An exposed strand edge beside a cluster of carboxylates poses a mixed chemical problem: a binder has to satisfy backbone hydrogen bonds and accommodate charged groups that are otherwise well served by water. Such was the site on this target, a DUF3244 domain-containing protein from Prevotella communis. All structures and binding outcomes described here were computed, and none was measured.

Target sequence: MLVMMFTALFSVHANALAPAAPSLTNSSCIPLQVRIFDPTIGSTPFPKSPVHVPDVYQEGHTLTFDESCDECTLRIVNDEDEVEFTTVIMSNTVVLPSTLQGEYEIQIIRGNYCFYGDIEL

Starting design, a 69-residue minibinder: PSEGEIERIADRLLPEEVRRRVERRMRDGWQEEGAPATLPGQMAFFYQSQAYQRLRRRLLRELREALAA

Backbone model:
């Protein structure tokens, strides 16, 4: 009896050391897909290795990025494929202009990869 | 014109609009990782995307406005 209670308490304590989940309280993860830059279209073998897709979270007009997005280009693109907003990600947080309202495509350009998804502002 | 006629006109115009947009993206060097690196493969991916739904909604709106005049 006492041994099982101690083991359960230890298991709960170990789970409490899991990464903090501040995003669980007031932000949502943006699902991203991948475009690849290959100007030789179809003449270069396509890599089989999976690419790490960054984690990006949205709360209102505030975007939060993991460190793999540092120095990447952020773009917000309208339904005419026109860039409405662009910046270089220099910190883990970017506040989007409040004048952006509606549905957009978010794009994070890291080298030859464009990670993109749909957001609503 | 009826909504059915507007939709039929849009459906006849959409393949060319999709082709033009996908061709431009590929010409700029970009392709979807999850699709074959060919025009038909990239177009098939585009038809399944939110970008296609936004393009279709815009075209329908433009046709309604043009045909209402």
């Amino acid at each position: 009896m006492l041994v099982m209670m101690f083991t359960a308490l230890f298991s709960v304590h170990a789970n409490a050391l899991a990464p903090a989940a501040p995003s669980l309280t007031n932000s949502s993860c943006i699902p991203l897909q991948v475009r690849i830059f290959d100007p030789t279209i179809g003449s270069t073998p396509f890599p089989k290795s999976p690419v790490h897709v960054p984690d990006v979270y949205q709360e209102g007009h505030t975007l939060t990025f993991d460190e793999s997005c540092d120095e990447c280009t952020l773009r917000i693109v309208n339904d005419e494929d026109e860039v409405e907003f662009t910046t270089v990600i220099m910190s883990n947080t970017v506040v989007l202009p409040s004048t952006l309202q509606g549905e957009y495509e978010i794009q994070i350009i890291r080298g030859n990869y464009c990670f993109y998804g749909d957001i609503e502002l | 014109p009826s909504e059915g006629e507007i939709e039929r006109i849009a459906d006849r115009l959409l393949p060319e609009e999709v082709r033009r947009r996908v061709e431009r993206r590929m010409r700029d060097g970009w392709q979807e990782e999850g699709a074959p690196a060919t025009l038909p493969g990239q177009m098939a991916f585009f038809y399944q995307s939110q970008a296609y739904q936004r393009l279709r909604r815009r075209l329908l709106r433009e046709l309604r406005e043009a045909l209402a005049a």

The binder laid a short strand, Trp30 to Glu32, along the target's Val34 to Asp38, while its first and third helices faced the acidic cluster. Each candidate was made from, and compared with, the working design, meaning the best one up to that point.

The Gly29→Ala/Ala37→Ile/Arg57→Pro change seemed to hurt predicted binding badly, and no reliable complex emerged. Gly29, in the loop before the binder's strand, had made a backbone hydrogen bond to target Asp38, and Arg57 had paired with target Glu103; loop residue Ala37 had no lasting contact. Proline may have disrupted the third helix, or alanine strained the loop, but the effects could not be separated.

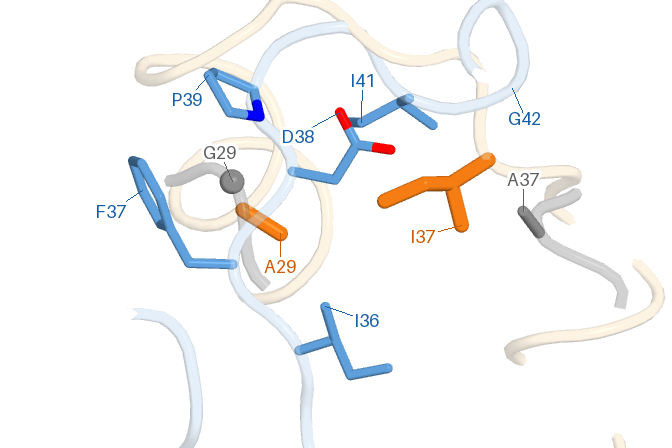
Gly29→Ala and Ala37→Ile overlaid on the earlier pose near target Ile36, Asp38 and Ile41, with old side chains gray, new ones orange and target residues blue. Each close-up shows one of several predicted models, with close polar atoms joined by dashes; the description keeps to bonds found in a majority of the models.

The candidate carrying Arg27→Phe matched the working design in predicted binding. This first-helix arginine had no regular partner, and the ring only grazed target Ile41, probably burying too little surface to matter. The edit was not kept.

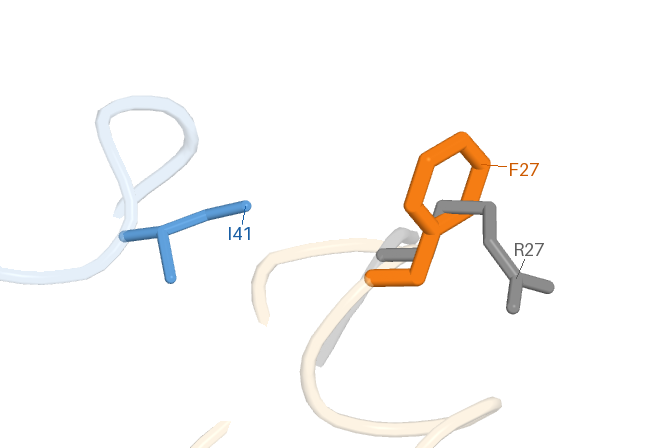
Arg27→Phe beside target Ile41.

Applied to the loop after the binder's strand, Glu33→Ser was predicted to be detrimental. Serine kept the backbone pairing with target Val34 and the packing against Val34 and Ile36, and even added a hydrogen bond to the Val34 backbone. The local contacts therefore did not explain the decline, although farther away binder Arg21 lost its salt bridge and packing with target Asp81.

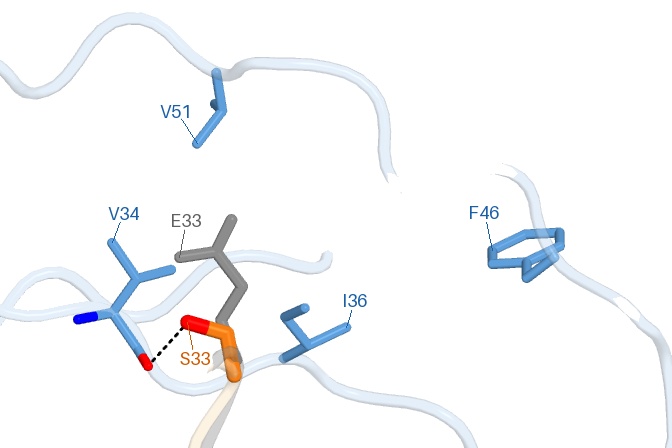
Glu33→Ser with target Val34 and Ile36.

The Arg25→Asp/Gly29→Ile/Glu32→Phe candidate was expected to bind far less avidly than the working design, and could not be placed with confidence. Binder Arg25, on the first helix, had formed a salt bridge with target Asp81, and binder Glu32 another with target Arg35. Removing both pairs while crowding a glycine position offered several plausible causes.

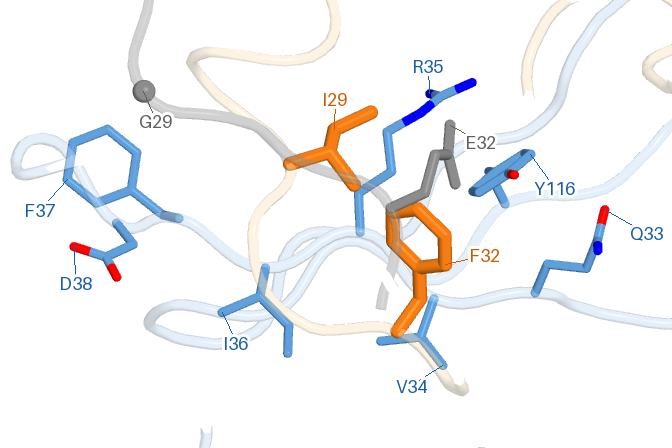
Glu32→Phe and Gly29→Ile overlaid on the earlier pose, with target Arg35, Asp38 and Tyr116.

In the Gln31→Phe/Glu32→Lys/Arg58→Ile candidate, the modelled bond with the target was far weaker, with no dependable binding geometry. Lysine put a positive charge where the binder's strand had met target Arg35, and isoleucine could not replace the third helix's salt bridge to target Glu80. Charge mismatch was a reasonable suspect, though no single edit could be blamed.

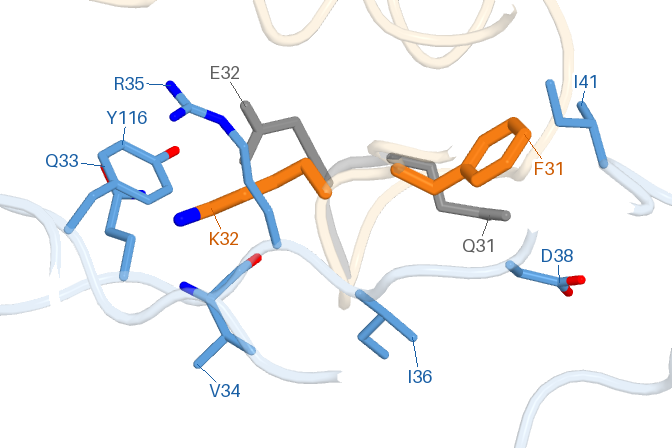
Glu32→Lys and Gln31→Phe overlaid on the earlier pose, with target Arg35, Ile36, Ile41 and Tyr116.

With Arg21→Met/Glu32→Gln/Arg54→Lys, the predicted association deteriorated sharply, and the binder's placement became uncertain. The original residues had made salt bridges to target Asp81, Arg35 and Asp118, respectively. Although the replacements were similar in size, they neutralized positions 21 and 32 and shortened the reach of 54, which may have loosened several parts of the interface at once.

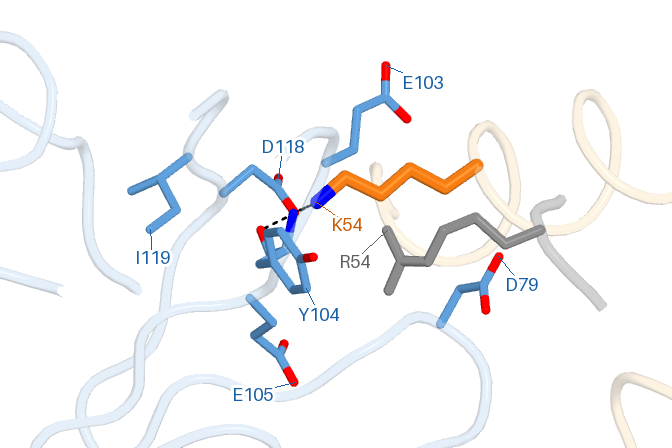
Arg54→Lys among target Asp79, Glu103, Glu105 and Asp118.

The Arg21→His change seemed to hurt computed binding. From the first helix, arginine had hydrogen-bonded to the backbone of target Asp79 and paired with Asp81. Histidine, shorter and mostly uncharged, only brushed Asp81 and apparently could not span the gap. Binder Arg58 also lost its salt bridge to target Glu80.

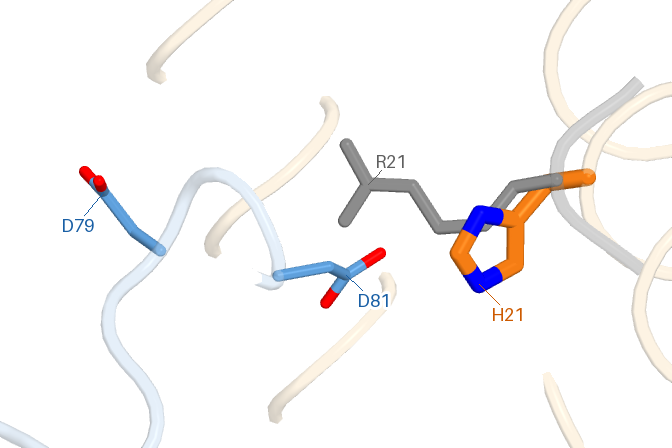
Arg21→His with target Asp79 and Asp81.

Carrying Gln31→Ala, the binder was predicted to equal the working design, which remained the starting sequence. This strand position kept its backbone hydrogen bond to target Ile36, and the methyl group rested against target Ile41. The glutamine side chain thus appeared dispensable.

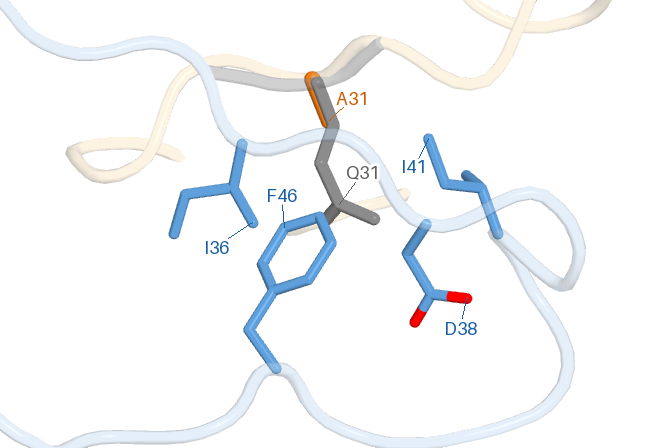
Gln31→Ala with target Ile36, Asp38 and Ile41.

At the same position, Gln31→Phe was predicted to be beneficial. The backbone bond to target Ile36 persisted, while the ring lay against target Asp38 and Ile41; binder Arg54 also gained packing with target Glu103. Phenylalanine probably covered loop surface that glutamine and alanine left exposed. This candidate became the working design, and its result suggested that the accompanying edits had caused the earlier setback involving Phe31.

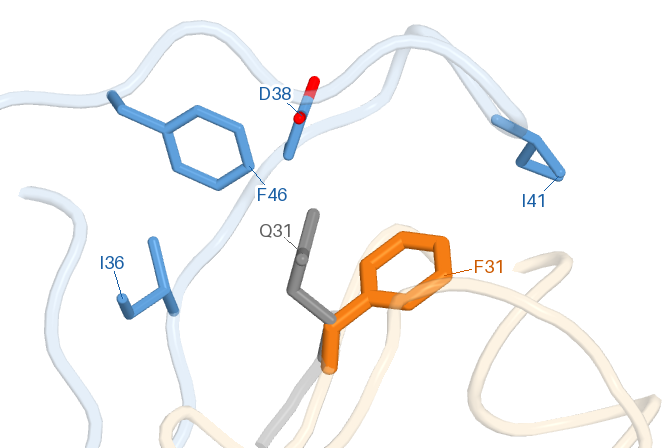
Gln31→Phe with target Ile36, Asp38 and Ile41.

The Glu32→Gln/Glu33→Asp/Arg58→His candidate was expected to bind less avidly than the new working design. Gln32 still hydrogen-bonded to target Tyr116 and reached the Val34 backbone, but lacked the salt bridge to Arg35. His58 hydrogen-bonded to target Asp79 while giving up the pairing with Glu80, and Asp33 preserved its predecessor's contacts. Neutral hydrogen bonds seemed an incomplete substitute for the charge pairs.

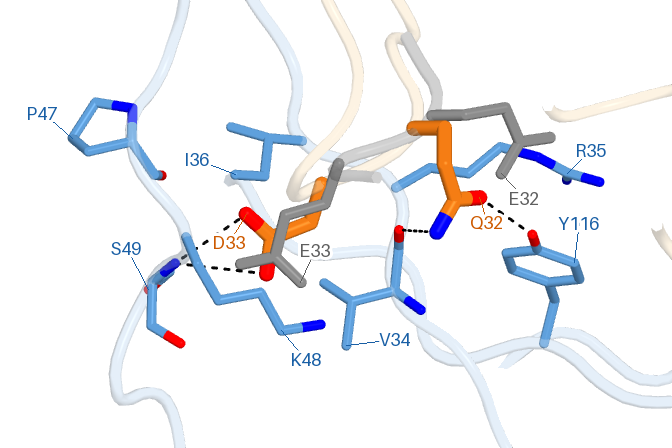
Glu33→Asp and Glu32→Gln with target Val34, Arg35, Ile36 and Tyr116.

In the Leu55→Lys candidate, the computed bond was about as strong as in the working design. Leucine, on the third helix, had made no persistent contact, whereas lysine formed a salt bridge with target Glu80. Binder Arg58 stopped packing against that same glutamate, so gain and loss may have cancelled. The working design stayed as it was.

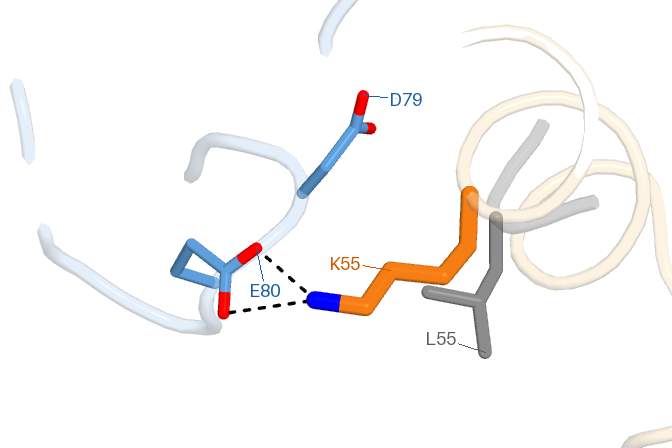
Leu55→Lys with target Asp79 and Glu80.

With Arg25→Ala, the modelled association deteriorated greatly. Arginine had paired with target Asp81 and lain against target Arg35 despite their like charges. Alanine reached neither, and binder Arg21 lost its hydrogen bond to the backbone of target Asp79. The long cationic side chain was apparently worth much more than any repulsion it incurred.

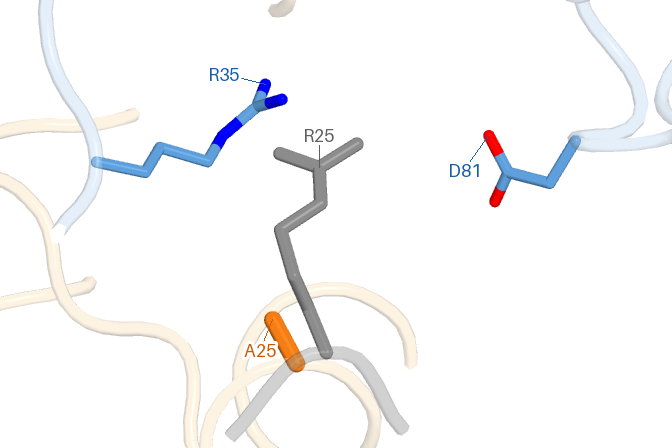
Arg25→Ala with target Arg35 and Asp81.

The Arg54→Tyr change seemed to hurt predicted binding severely. From the third helix, tyrosine still touched target Glu103 and packed against Asp118, but the salt bridge to Asp118 was gone. Among these carboxylates, bulk probably could not stand in for positive charge.

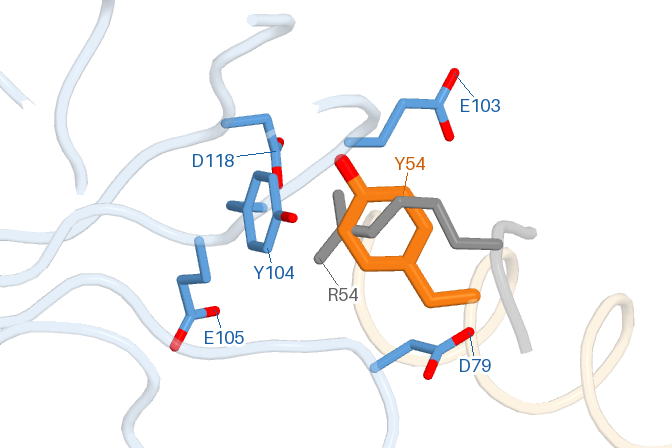
Arg54→Tyr among target Asp79, Glu103, Glu105 and Asp118.

The candidate carrying Arg21→Gln/Glu33→Ile/Leu55→Lys outperformed the working design in predicted binding and replaced it. Unlike histidine, Gln21 kept the hydrogen bond to the backbone of target Asp79, and it hydrogen-bonded to Asp81 in place of the salt bridge. Ile33 lost the backbone bond to target Val34 but offered a nonpolar side chain to Val34 and Ile36. Lys55 again paired with target Glu80, while binder Arg24 lost its salt bridge to target Asp81. Better hydrophobic matching at 33 was a plausible contributor, but that edit was never isolated.

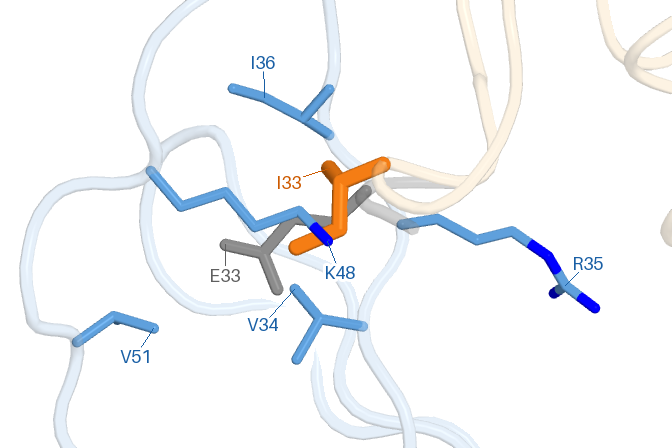
Glu33→Ile with target Val34, Arg35 and Ile36.

Applied to this working design, Gln21→Arg/Trp30→Glu/Ile33→Asp was predicted to be highly detrimental. Arg21 regained its salt bridge to target Asp81, and Asp33 restored the backbone bond to target Val34. Glu30 paired with target Arg35 and still touched Phe37, but lost tryptophan's packing against target Ile36, Asn112, Tyr113 and Cys114. Losing that broad coverage, perhaps together with the isoleucine, seemed to outweigh the polar gains.

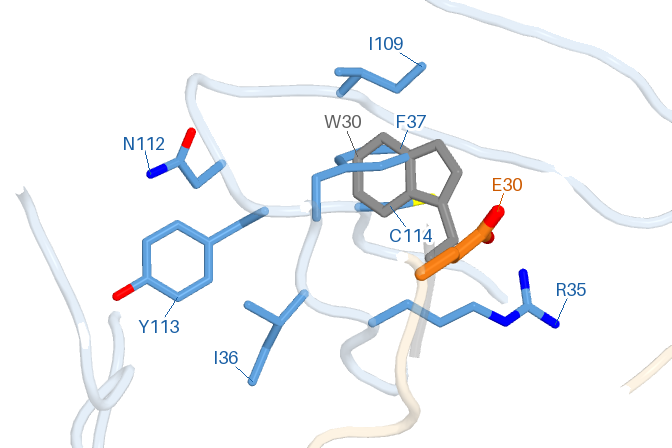
Trp30→Glu with target Arg35, Phe37, Asn112, Tyr113 and Cys114.

The Glu32→Trp/Phe45→Ile/Lys55→Tyr candidate was expected to bind far less avidly, and yielded no trustworthy arrangement of the two chains. It removed the binder's charged partners for target Arg35 at position 32 and Glu80 at position 55. Phe45, on the second helix, had only skimmed target Gln33 and Tyr116. Lost charges, added bulk or altered packing within the binder could each have contributed.

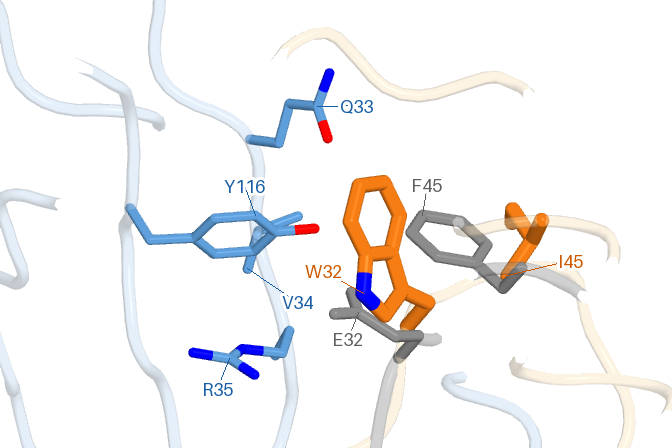
Glu32→Trp and Phe45→Ile with target Gln33, Arg35 and Tyr116.

In the Ala37→Leu candidate, the modelled bond was about as strong as before. The larger loop residue added target Asp38 to its glancing contacts with Ile41 and Gly42, but settled firmly against none, and binder Arg54 lost a salt bridge to target Asp79. The edit was not carried forward.

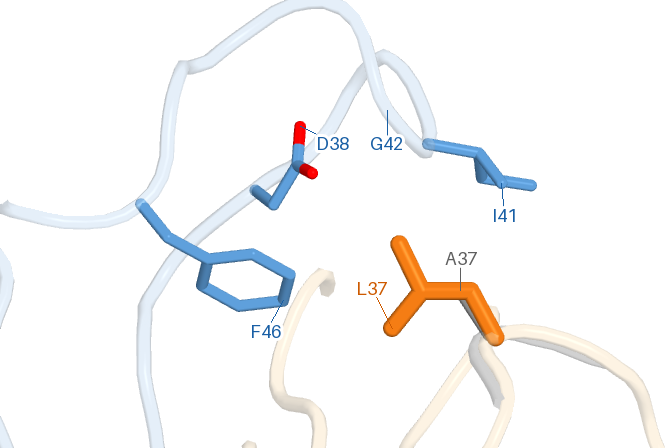
Ala37→Leu with target Asp38, Ile41 and Gly42.

With Glu32→Tyr, the predicted association deteriorated steeply. The ring still lay against target Arg35 and Tyr116, but made neither the salt bridge to the former nor the hydrogen bond to the latter. Gains elsewhere, including binder Trp30 against target Ile109 and binder Phe31 against target Pro39, did not compensate. This single edit supported what the combined ones had suggested: the carboxylate at 32 mattered.

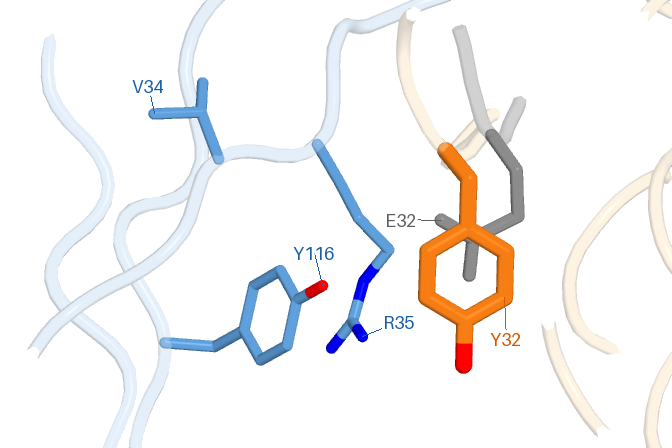
Glu32→Tyr with target Val34, Arg35 and Tyr116.

The Arg24→Phe change seemed to do little to computed binding and was not kept. This first-helix arginine had hydrogen-bonded to the backbone of target Glu80, whereas phenylalanine found no stable partner, so that bond probably contributed little.

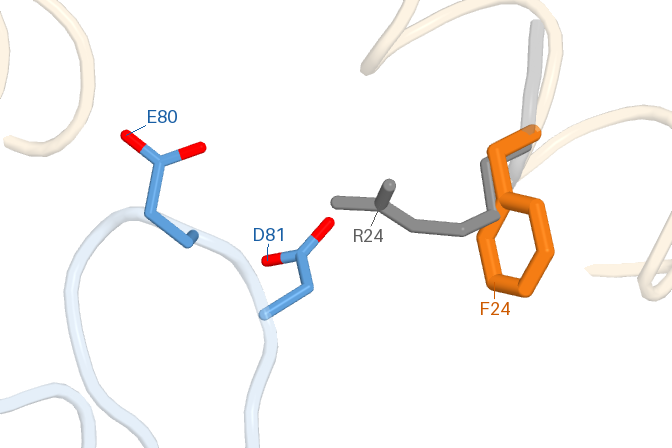
Arg24→Phe with target Glu80 and Asp81.

The best design overall carried Arg21→Gln/Gln31→Phe/Glu33→Ile/Leu55→Lys. It was predicted to bind far better than the start, with a confidently modelled interface.

Final sequence: PSEGEIERIADRLLPEEVRRQVERRMRDGWFEIGAPATLPGQMAFFYQSQAYQRKRRRLLRELREALAA

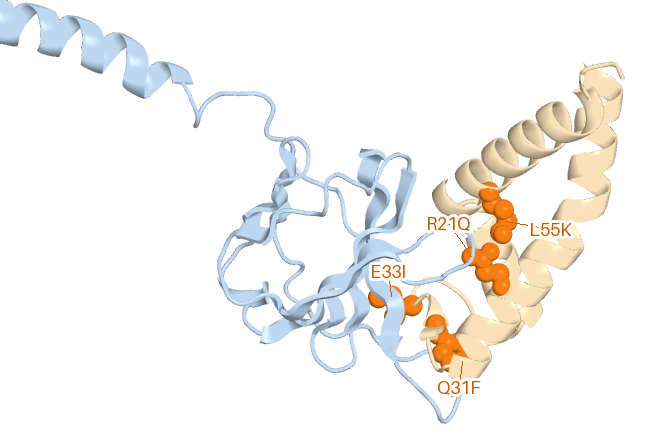
The whole final complex, with the target pale blue, the binder pale orange and side chains that differ from the start as orange spheres.

The predictions favored a binder strand paired with the target's backbone and bearing aromatic and acidic side chains. Trp30 covered the target surface around Phe37 and Tyr113, Phe31 covered target Asp38 and Ile41, and Glu32 engaged target Arg35 and Tyr116. Glycine at 29 and isoleucine at 33 flanked this strand in the best design, although the evidence for those particular residues came from combined edits.

Toward the acidic cluster, the predictions favored long cationic side chains, above all Arg25 for target Asp81 and Arg54 for target Asp118 and its neighbors. Binder Lys55, Arg57 and Arg58 supplied further salt bridges of less certain value, and position 21 suited a hydrogen-bond donor with enough reach, such as glutamine or arginine. Larger hydrophobic residues at the peripheral positions 24, 27 and 37 brought no predicted gain. The edits to avoid were those that removed the charge at 25, 32 or 54, put histidine at 21 or serine at 33, or, on less direct evidence, gave up Trp30 or placed proline in the third helix.